Researcher: The antibody Fv covers an acidic loop and the neighbouring helices of its target, the phage gp6-like head-tail connector protein from Stenotrophomonas.

The target is: MAARADLNRLVLLKLGVVDANEAPEAEDYADVDLQVQAKLEELYGDGLIPFDLDADIPAKYMVAISFIVAVELIDDYAAHSRTETLMAGADRGKRALYRYAARPYSGAVVPSEYF

The starting design is: VH: EVTLKESGPALVKPTQTLTLTCTFSGFSLNSEYIAIGWIRQPPGKALEWLANIESNDGKFYNPSLKNRLTISKDTSKNQVVLTMTNMDPVDTATYYCARPGINGAKVWGQGTMVTVSS VL: DIQMTQSPSSLSASVGDRVTITCLASEDINKALAWYQQKPGKAPKLLIYAAKRRRSGVPSRFSGSGSGTDYTLTISSLQPEDFATYYCQQLRSNPLTFGGGTKVEIK

Computed backbone of the complex, before any changes:
């Protein structure tokens, strides 16, 4: 399990705003936290994540969600040089979320917790 | 704490090759999305970007100097090395290594003055 | 290459004045712009990144704005310690070019 703060930092790391030994600036952390919250609500509503949005995050979701959120923030942080890498990571992340949700054959039922 | 320190000769003769070493601590170039770069500043003049090297070994050079520059890293020694061939008096400058990123260079070395004269 | 035209090249102002420094990019840089402060004999210090985001420890009197090709650094109330040369740098594409600098002198 990982804290929300760890996810927010990982998003900033993917964007290149911070590096491995750097604490995020308070305003960057706050802006990312808003975007993470919005994306978690979207993914939960789509049935792609099962966990409580106010609780710690299962470790297997961290990388996938970090890439998915980072793509949304490319313009805000002028991270245009990372666009291809971030989009590829987000695509892999979305595929992983579908796999974790145990989605049936394509055209099949959305998981019941989605609704 | 992240630190960077430049080392190399203070004086170089025209046509010689300059070799500068940036020794860093407080981070590893094995981490994703980390880079080290070189910037120079002639006395009383503007800053000029020279080259960056990324942790994935991506290398980027100022096109006006590309044929003269080579950048490399030695992660086991926490060093980045810049080589600049065919030095000329106009290359006299303070040379900085820095930790660049999409948001600019957050950490700079103290700089090393390199004078090119006969 | 993206050229950065920085203006003015120098200025003199009194403590408390509002100071505005501009950088014009030769093409759209999508907010990929940093502002640096450099005092004599020292390495540059990053003040503003992504056009408007202030680094920790940078006083709130410093602000950045702009988009596209036009970018501005504003010092809302100039202080004696703000005597320095200021540089912009575009980070959109290589070469990562700097502006020519603006020397700010306090009267």

Modeller: All structures and binding effects here come from prediction rather than measurement. HC and LC mark the binder's heavy and light chains, each numbered sequentially rather than by an antibody scheme. The template is the best design so far.

Researcher: The first variant combines HC Arg99Ser and LC Tyr49Phe. The arginine forms a salt bridge with target Asp19, and the tyrosine hydrogen-bonds to target Asp28. Would one anticipate weaker binding?

Modeller: Yes, much weaker binding is anticipated. No reliable pose emerges. Both mutations remove partners for target carboxylates, a plausible cost, but their effects cannot be separated.

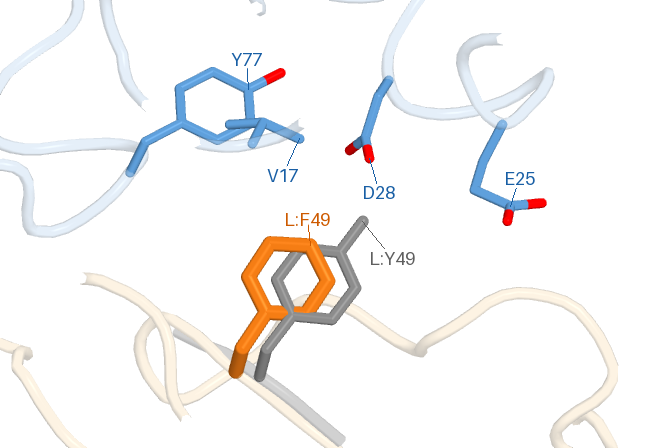
LC Tyr49Phe is shown with target Val17, Glu25, Asp28 and Tyr77, with the old side chain gray, the new orange and target residues blue. Here and below, any dashes link polar atoms that lie close in one sampled model; some don't hold up in repeat predictions, and the text doesn't count them.

Researcher: HC Arg99Tyr alone replaces that CDR-H3 salt bridge to target Asp19. Is it beneficial, detrimental or neutral?

Modeller: Neutral, as predicted. Tyrosine hydrogen-bonds to Asp19, apparently standing in for the charge pair. LC Arg92 also stops packing against target His80. The template stays.

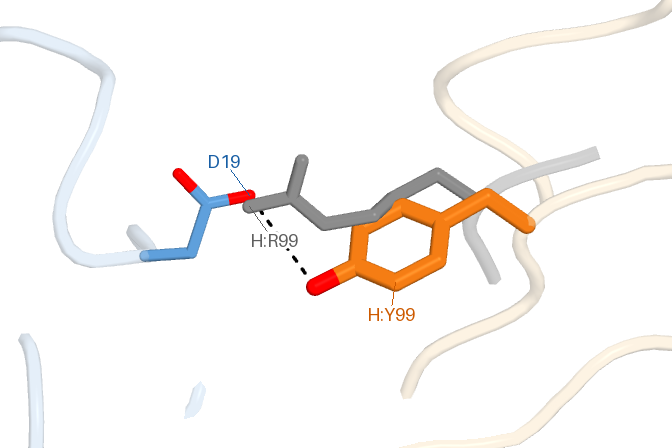
HC Arg99Tyr is shown with target Asp19.

Researcher: LC Tyr49Phe comes with LC Arg55Lys. The original residues bond to target Asp28 and graze target Glu25, respectively. What would you expect this to do to binding?

Modeller: Probably weaken it greatly, and the binder cannot be placed confidently. Both variants lacking the tyrosine hydroxyl fare badly, which suggests it matters, though neither isolates it.

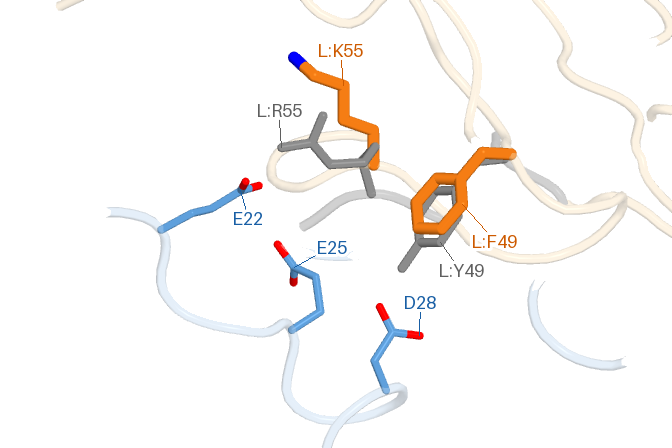
LC Tyr49Phe and Arg55Lys are shown with target Glu22, Glu25 and Asp28.

Researcher: HC Gly26Gln changes a CDR-H1 residue whose backbone hydrogen-bonds to target Asn21. Is this predicted to be the better binder?

Modeller: No, it is predicted to be comparable, and is not kept. Glutamine only brushes Asn21, and HC Arg99 loses its packing on target Asp19. Those contacts seem dispensable.

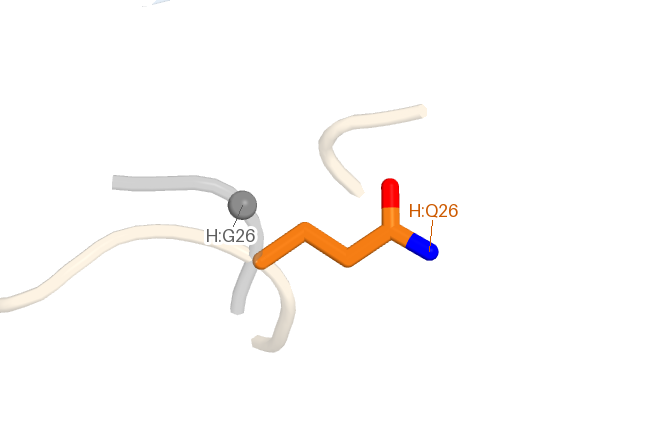
HC Gly26Gln is shown, with no target residue near enough to draw.

Researcher: HC Arg99His again replaces the salt bridge to target Asp19. Say whether it raises binding.

Modeller: It doesn't; computed binding is flat, so arginine stays. Histidine hydrogen-bonds to Asp19, while LC Arg54 gains a salt bridge to target Glu27 and LC Ser56 a hydrogen bond to target Glu25. As with tyrosine, a donor that reaches Asp19 appears sufficient.

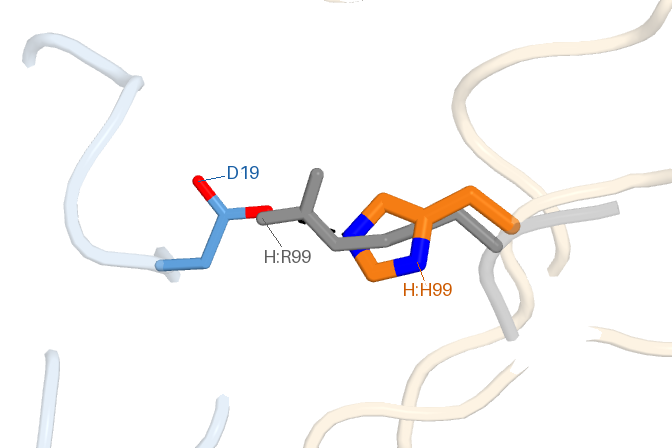
HC Arg99His is shown with target Asp19.

Researcher: Take HC Lys106Ala with LC Arg92Val. The lysine bonds to the target's Val17 backbone and pairs with its Glu22; the arginine rests against target His80. True or false: this would outperform the template.

Modeller: False, it is predicted to underperform badly, with no dependable pose. Since the His80 packing disappears harmlessly with HC Arg99Tyr, losing the lysine is the likelier cause, but that remains unproven.

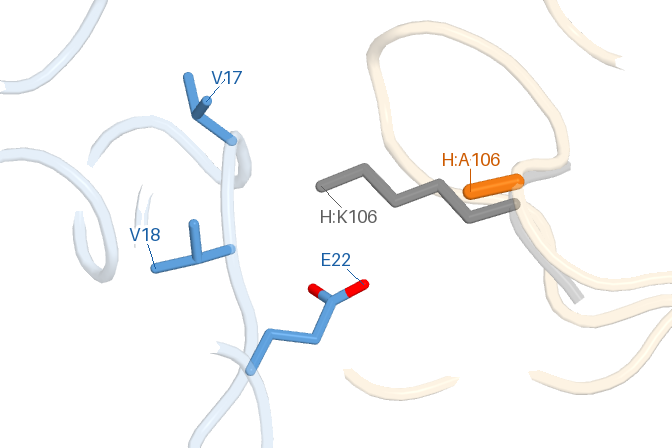
HC Lys106Ala is shown with target Val17, Val18 and Glu22.

Researcher: HC Gly101Asn adds a side chain where CDR-H3 makes no consistent target contact. Would one anticipate poorer binding?

Modeller: No, one would anticipate better binding, and this becomes the template. Asparagine hydrogen-bonds to the backbone of target Gly16 and Val17, probably satisfying exposed peptide groups in the loop. HC Phe27 gains packing on target Asn21, and HC Tyr33 on target Leu13, while the HC Gly26 bond and HC Arg99 packing disappear.

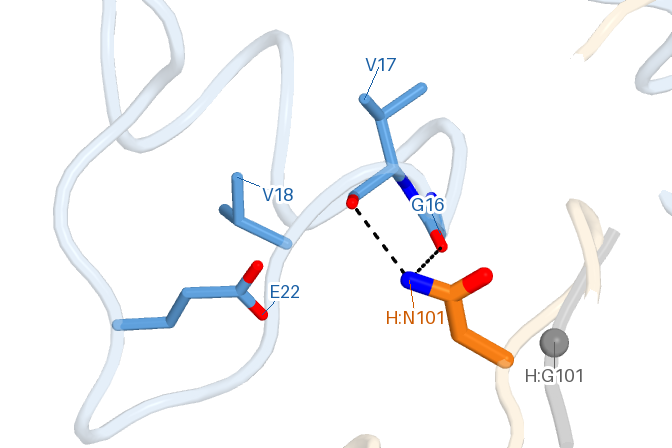
HC Gly101Asn is shown with target Gly16, Val17, Val18 and Glu22.

Researcher: HC Ser31Arg and LC Arg55Met replace residues that skim target Ala20 and Glu25, respectively. Is the pair beneficial, detrimental or neutral?

Modeller: Detrimental, by prediction. The new arginine packs against Ala20, and methionine still skims Glu25. Losing positive charge near that glutamate may hurt, but the contacts offer no clear explanation.

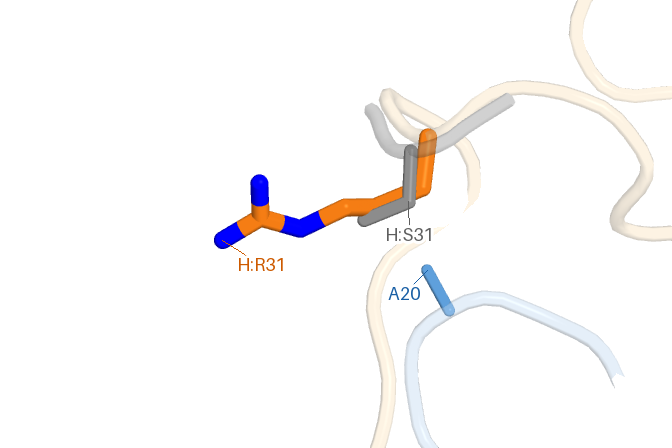
HC Ser31Arg is shown with target Ala20.

Researcher: Consider HC Ile102Leu with LC Arg53Lys. The isoleucine sits against target Gly16 and Ala79. The arginine forms salt bridges with target Asp28 and Asp31, and both packs against and hydrogen-bonds to target Tyr77. What would you expect for binding?

Modeller: Probably a large loss. The pose is uncertain, but lysine lacks the broad, flat guanidinium that can engage those partners together. The leucine may contribute too.

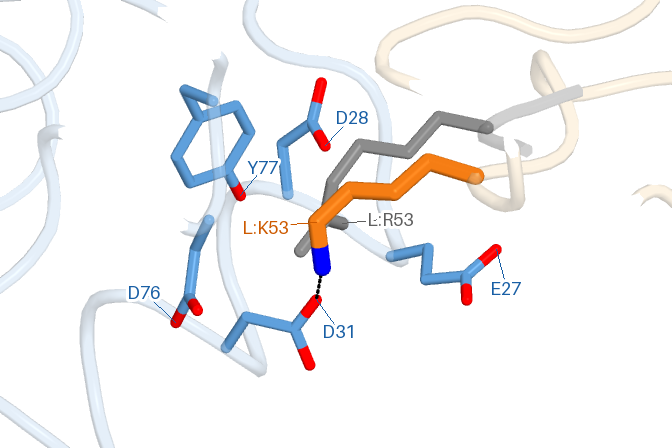
LC Arg53Lys is shown with target Glu27, Asp28, Asp31, Asp76 and Tyr77.

Researcher: Is HC Ile102Leu alone, at that contact with target Gly16 and Ala79, predicted to beat the template?

Modeller: No, it is predicted to be worse. Leucine keeps Ala79 but trades Gly16 for target Arg82. HC Asn103 gains a bond to the Gly16 backbone, but HC Phe27 loses its packing and LC Asn30 its backbone bond to target His80. Isoleucine's branching near the backbone seems to fit better.

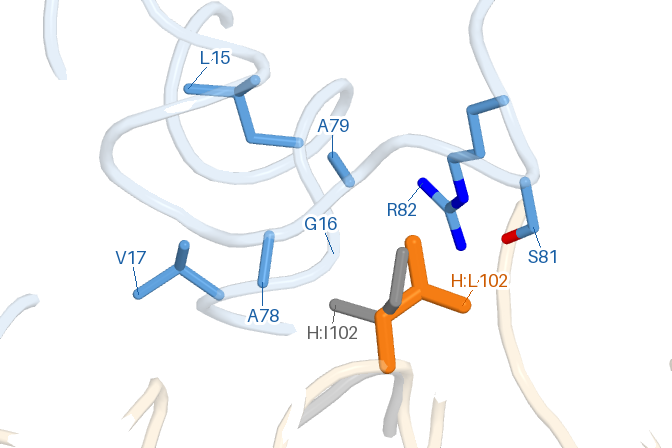
HC Ile102Leu is shown with target residues including Gly16, Ala79 and Arg82.

Researcher: HC Lys106Asp and LC Arg53Leu replace the lysine holding target Val17 and Glu22 and the arginine holding target Asp28, Asp31 and Tyr77. Does that raise binding?

Modeller: It doesn't; predicted binding falls sharply, without a trustworthy pose. Aspartate probably repels Glu22, and leucine cannot pair with carboxylates. Either could be responsible.

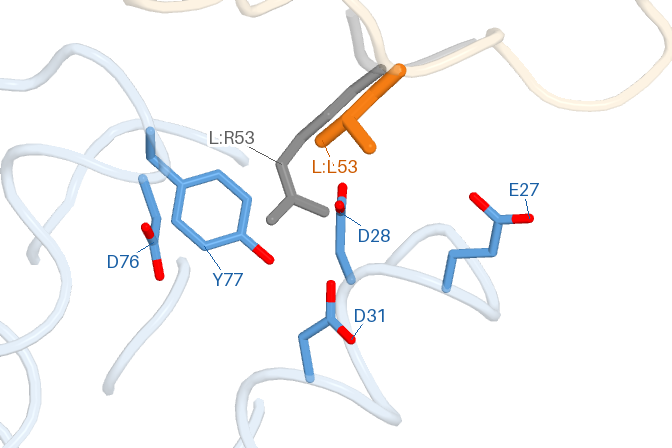
LC Arg53Leu, laid onto the template's pose, is shown with target Glu27, Asp28, Asp31, Asp76 and Tyr77.

Researcher: Next are HC Glu32Val and HC Asn101Tyr. In this template, the glutamate grazes target Ala20 and the asparagine bonds to the target's Gly16 and Val17 backbone. True or false: this variant would do better.

Modeller: False, it is expected to do worse. Valine makes no lasting contact. Tyrosine packs against target Val18 and Asp19 and hydrogen-bonds to Asp19 and Glu22, while HC Phe27 and Ile34 lose packing. Its bulk may disturb the fit, though the valine could also matter.

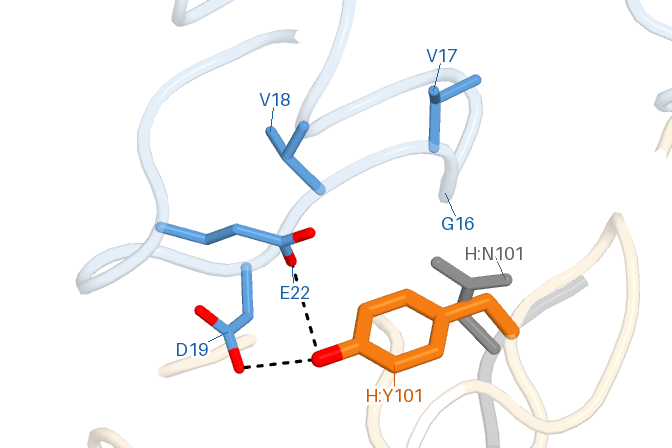
HC Asn101Tyr is shown with target Gly16, Val17, Val18, Asp19 and Glu22.

Researcher: LC Ala32Trp and LC Ser56Phe replace an alanine just touching target Ala78 and a serine whose backbone bonds to target Glu25. What should that do to binding?

Modeller: Probably weaken it severely; the prediction gives no convincing pose. One or both aromatic rings may be too large for these sites.

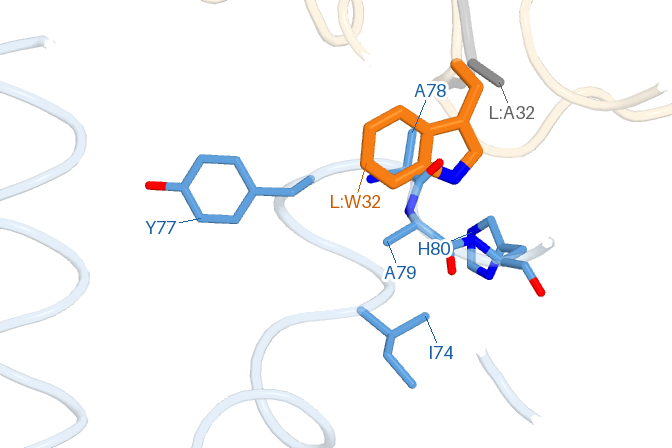
LC Ala32Trp, laid onto the template's pose, is shown with target Ile74, Tyr77, Ala78, Ala79 and His80.

Researcher: HC Phe27Tyr adds a hydroxyl to the ring lying against target Asn21. Is it predicted to bind better?

Modeller: No, predicted binding is comparable, so phenylalanine stays. Tyrosine only brushes Asn21, suggesting that this packing contributes little.

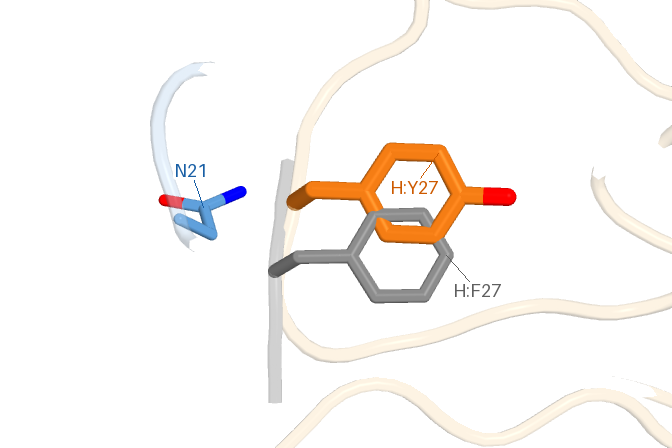
HC Phe27Tyr is shown with target Asn21.

Researcher: HC Tyr33Asn comes with HC Asn103Ser. The tyrosine packs against target Leu13 and Arg82, and the old asparagine bonds to the target's Tyr77 backbone. Say whether they raise binding.

Modeller: They do, by a large predicted margin, and both are kept. HC Asn33 hydrogen-bonds to the target's Leu13 and Val18 backbone and to its Arg82, and packs against its Asp19. HC Ser103 grazes target Val17, and HC Ser31 gains a bond to target Asn21. A compact amide plausibly suits this backbone better than a ring, but neither mutation is tested alone.

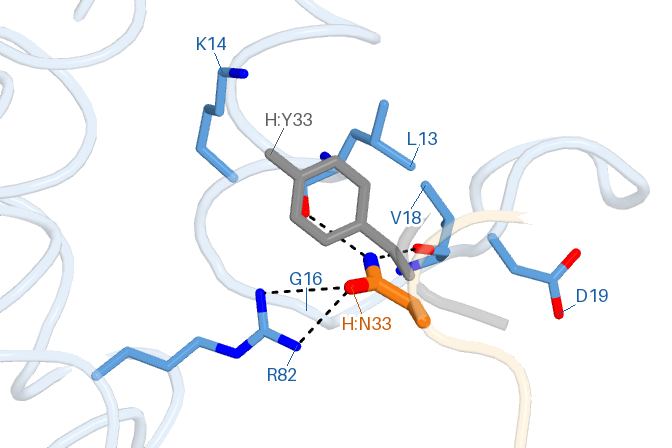
HC Tyr33Asn is shown with target Leu13, Lys14, Gly16, Val18, Asp19 and Arg82.

Researcher: Which design is best overall?

Modeller: The one carrying HC Tyr33Asn, Gly101Asn and Asn103Ser. It is predicted to bind far better than the start, with moderate confidence in its interface.

Its sequence is: VH: EVTLKESGPALVKPTQTLTLTCTFSGFSLNSENIAIGWIRQPPGKALEWLANIESNDGKFYNPSLKNRLTISKDTSKNQVVLTMTNMDPVDTATYYCARPNISGAKVWGQGTMVTVSS VL: DIQMTQSPSSLSASVGDRVTITCLASEDINKALAWYQQKPGKAPKLLIYAAKRRRSGVPSRFSGSGSGTDYTLTISSLQPEDFATYYCQQLRSNPLTFGGGTKVEIK

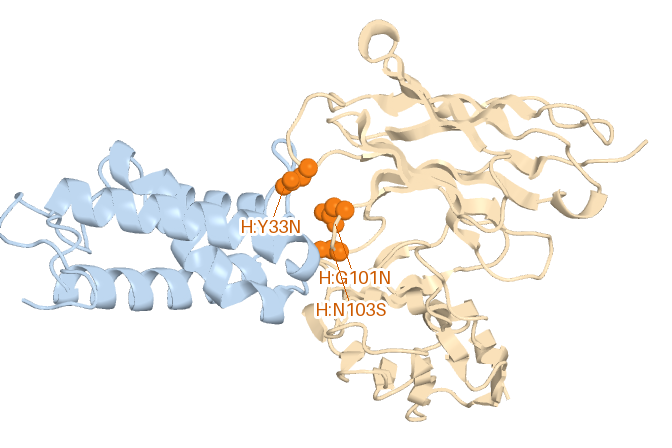
The final complex is shown with the target pale blue, the binder pale orange and the changed side chains as orange spheres.

Researcher: What does this target want from a binder?

Modeller: The predictions favor compact amides that bond to the backbone in and beside the target's loop: asparagine at HC 101 and probably at HC 33, accompanied by HC Ser103. They prefer isoleucine to leucine at HC 102, while HC 99 accepts arginine, tyrosine or histidine as a donor to target Asp19.

They also favor keeping HC Lys106, LC Arg53 and LC Tyr49 opposite the target's carboxylates, and avoiding bulky aromatics at HC 101, LC 32 and LC 56, although those lessons rest on paired mutations.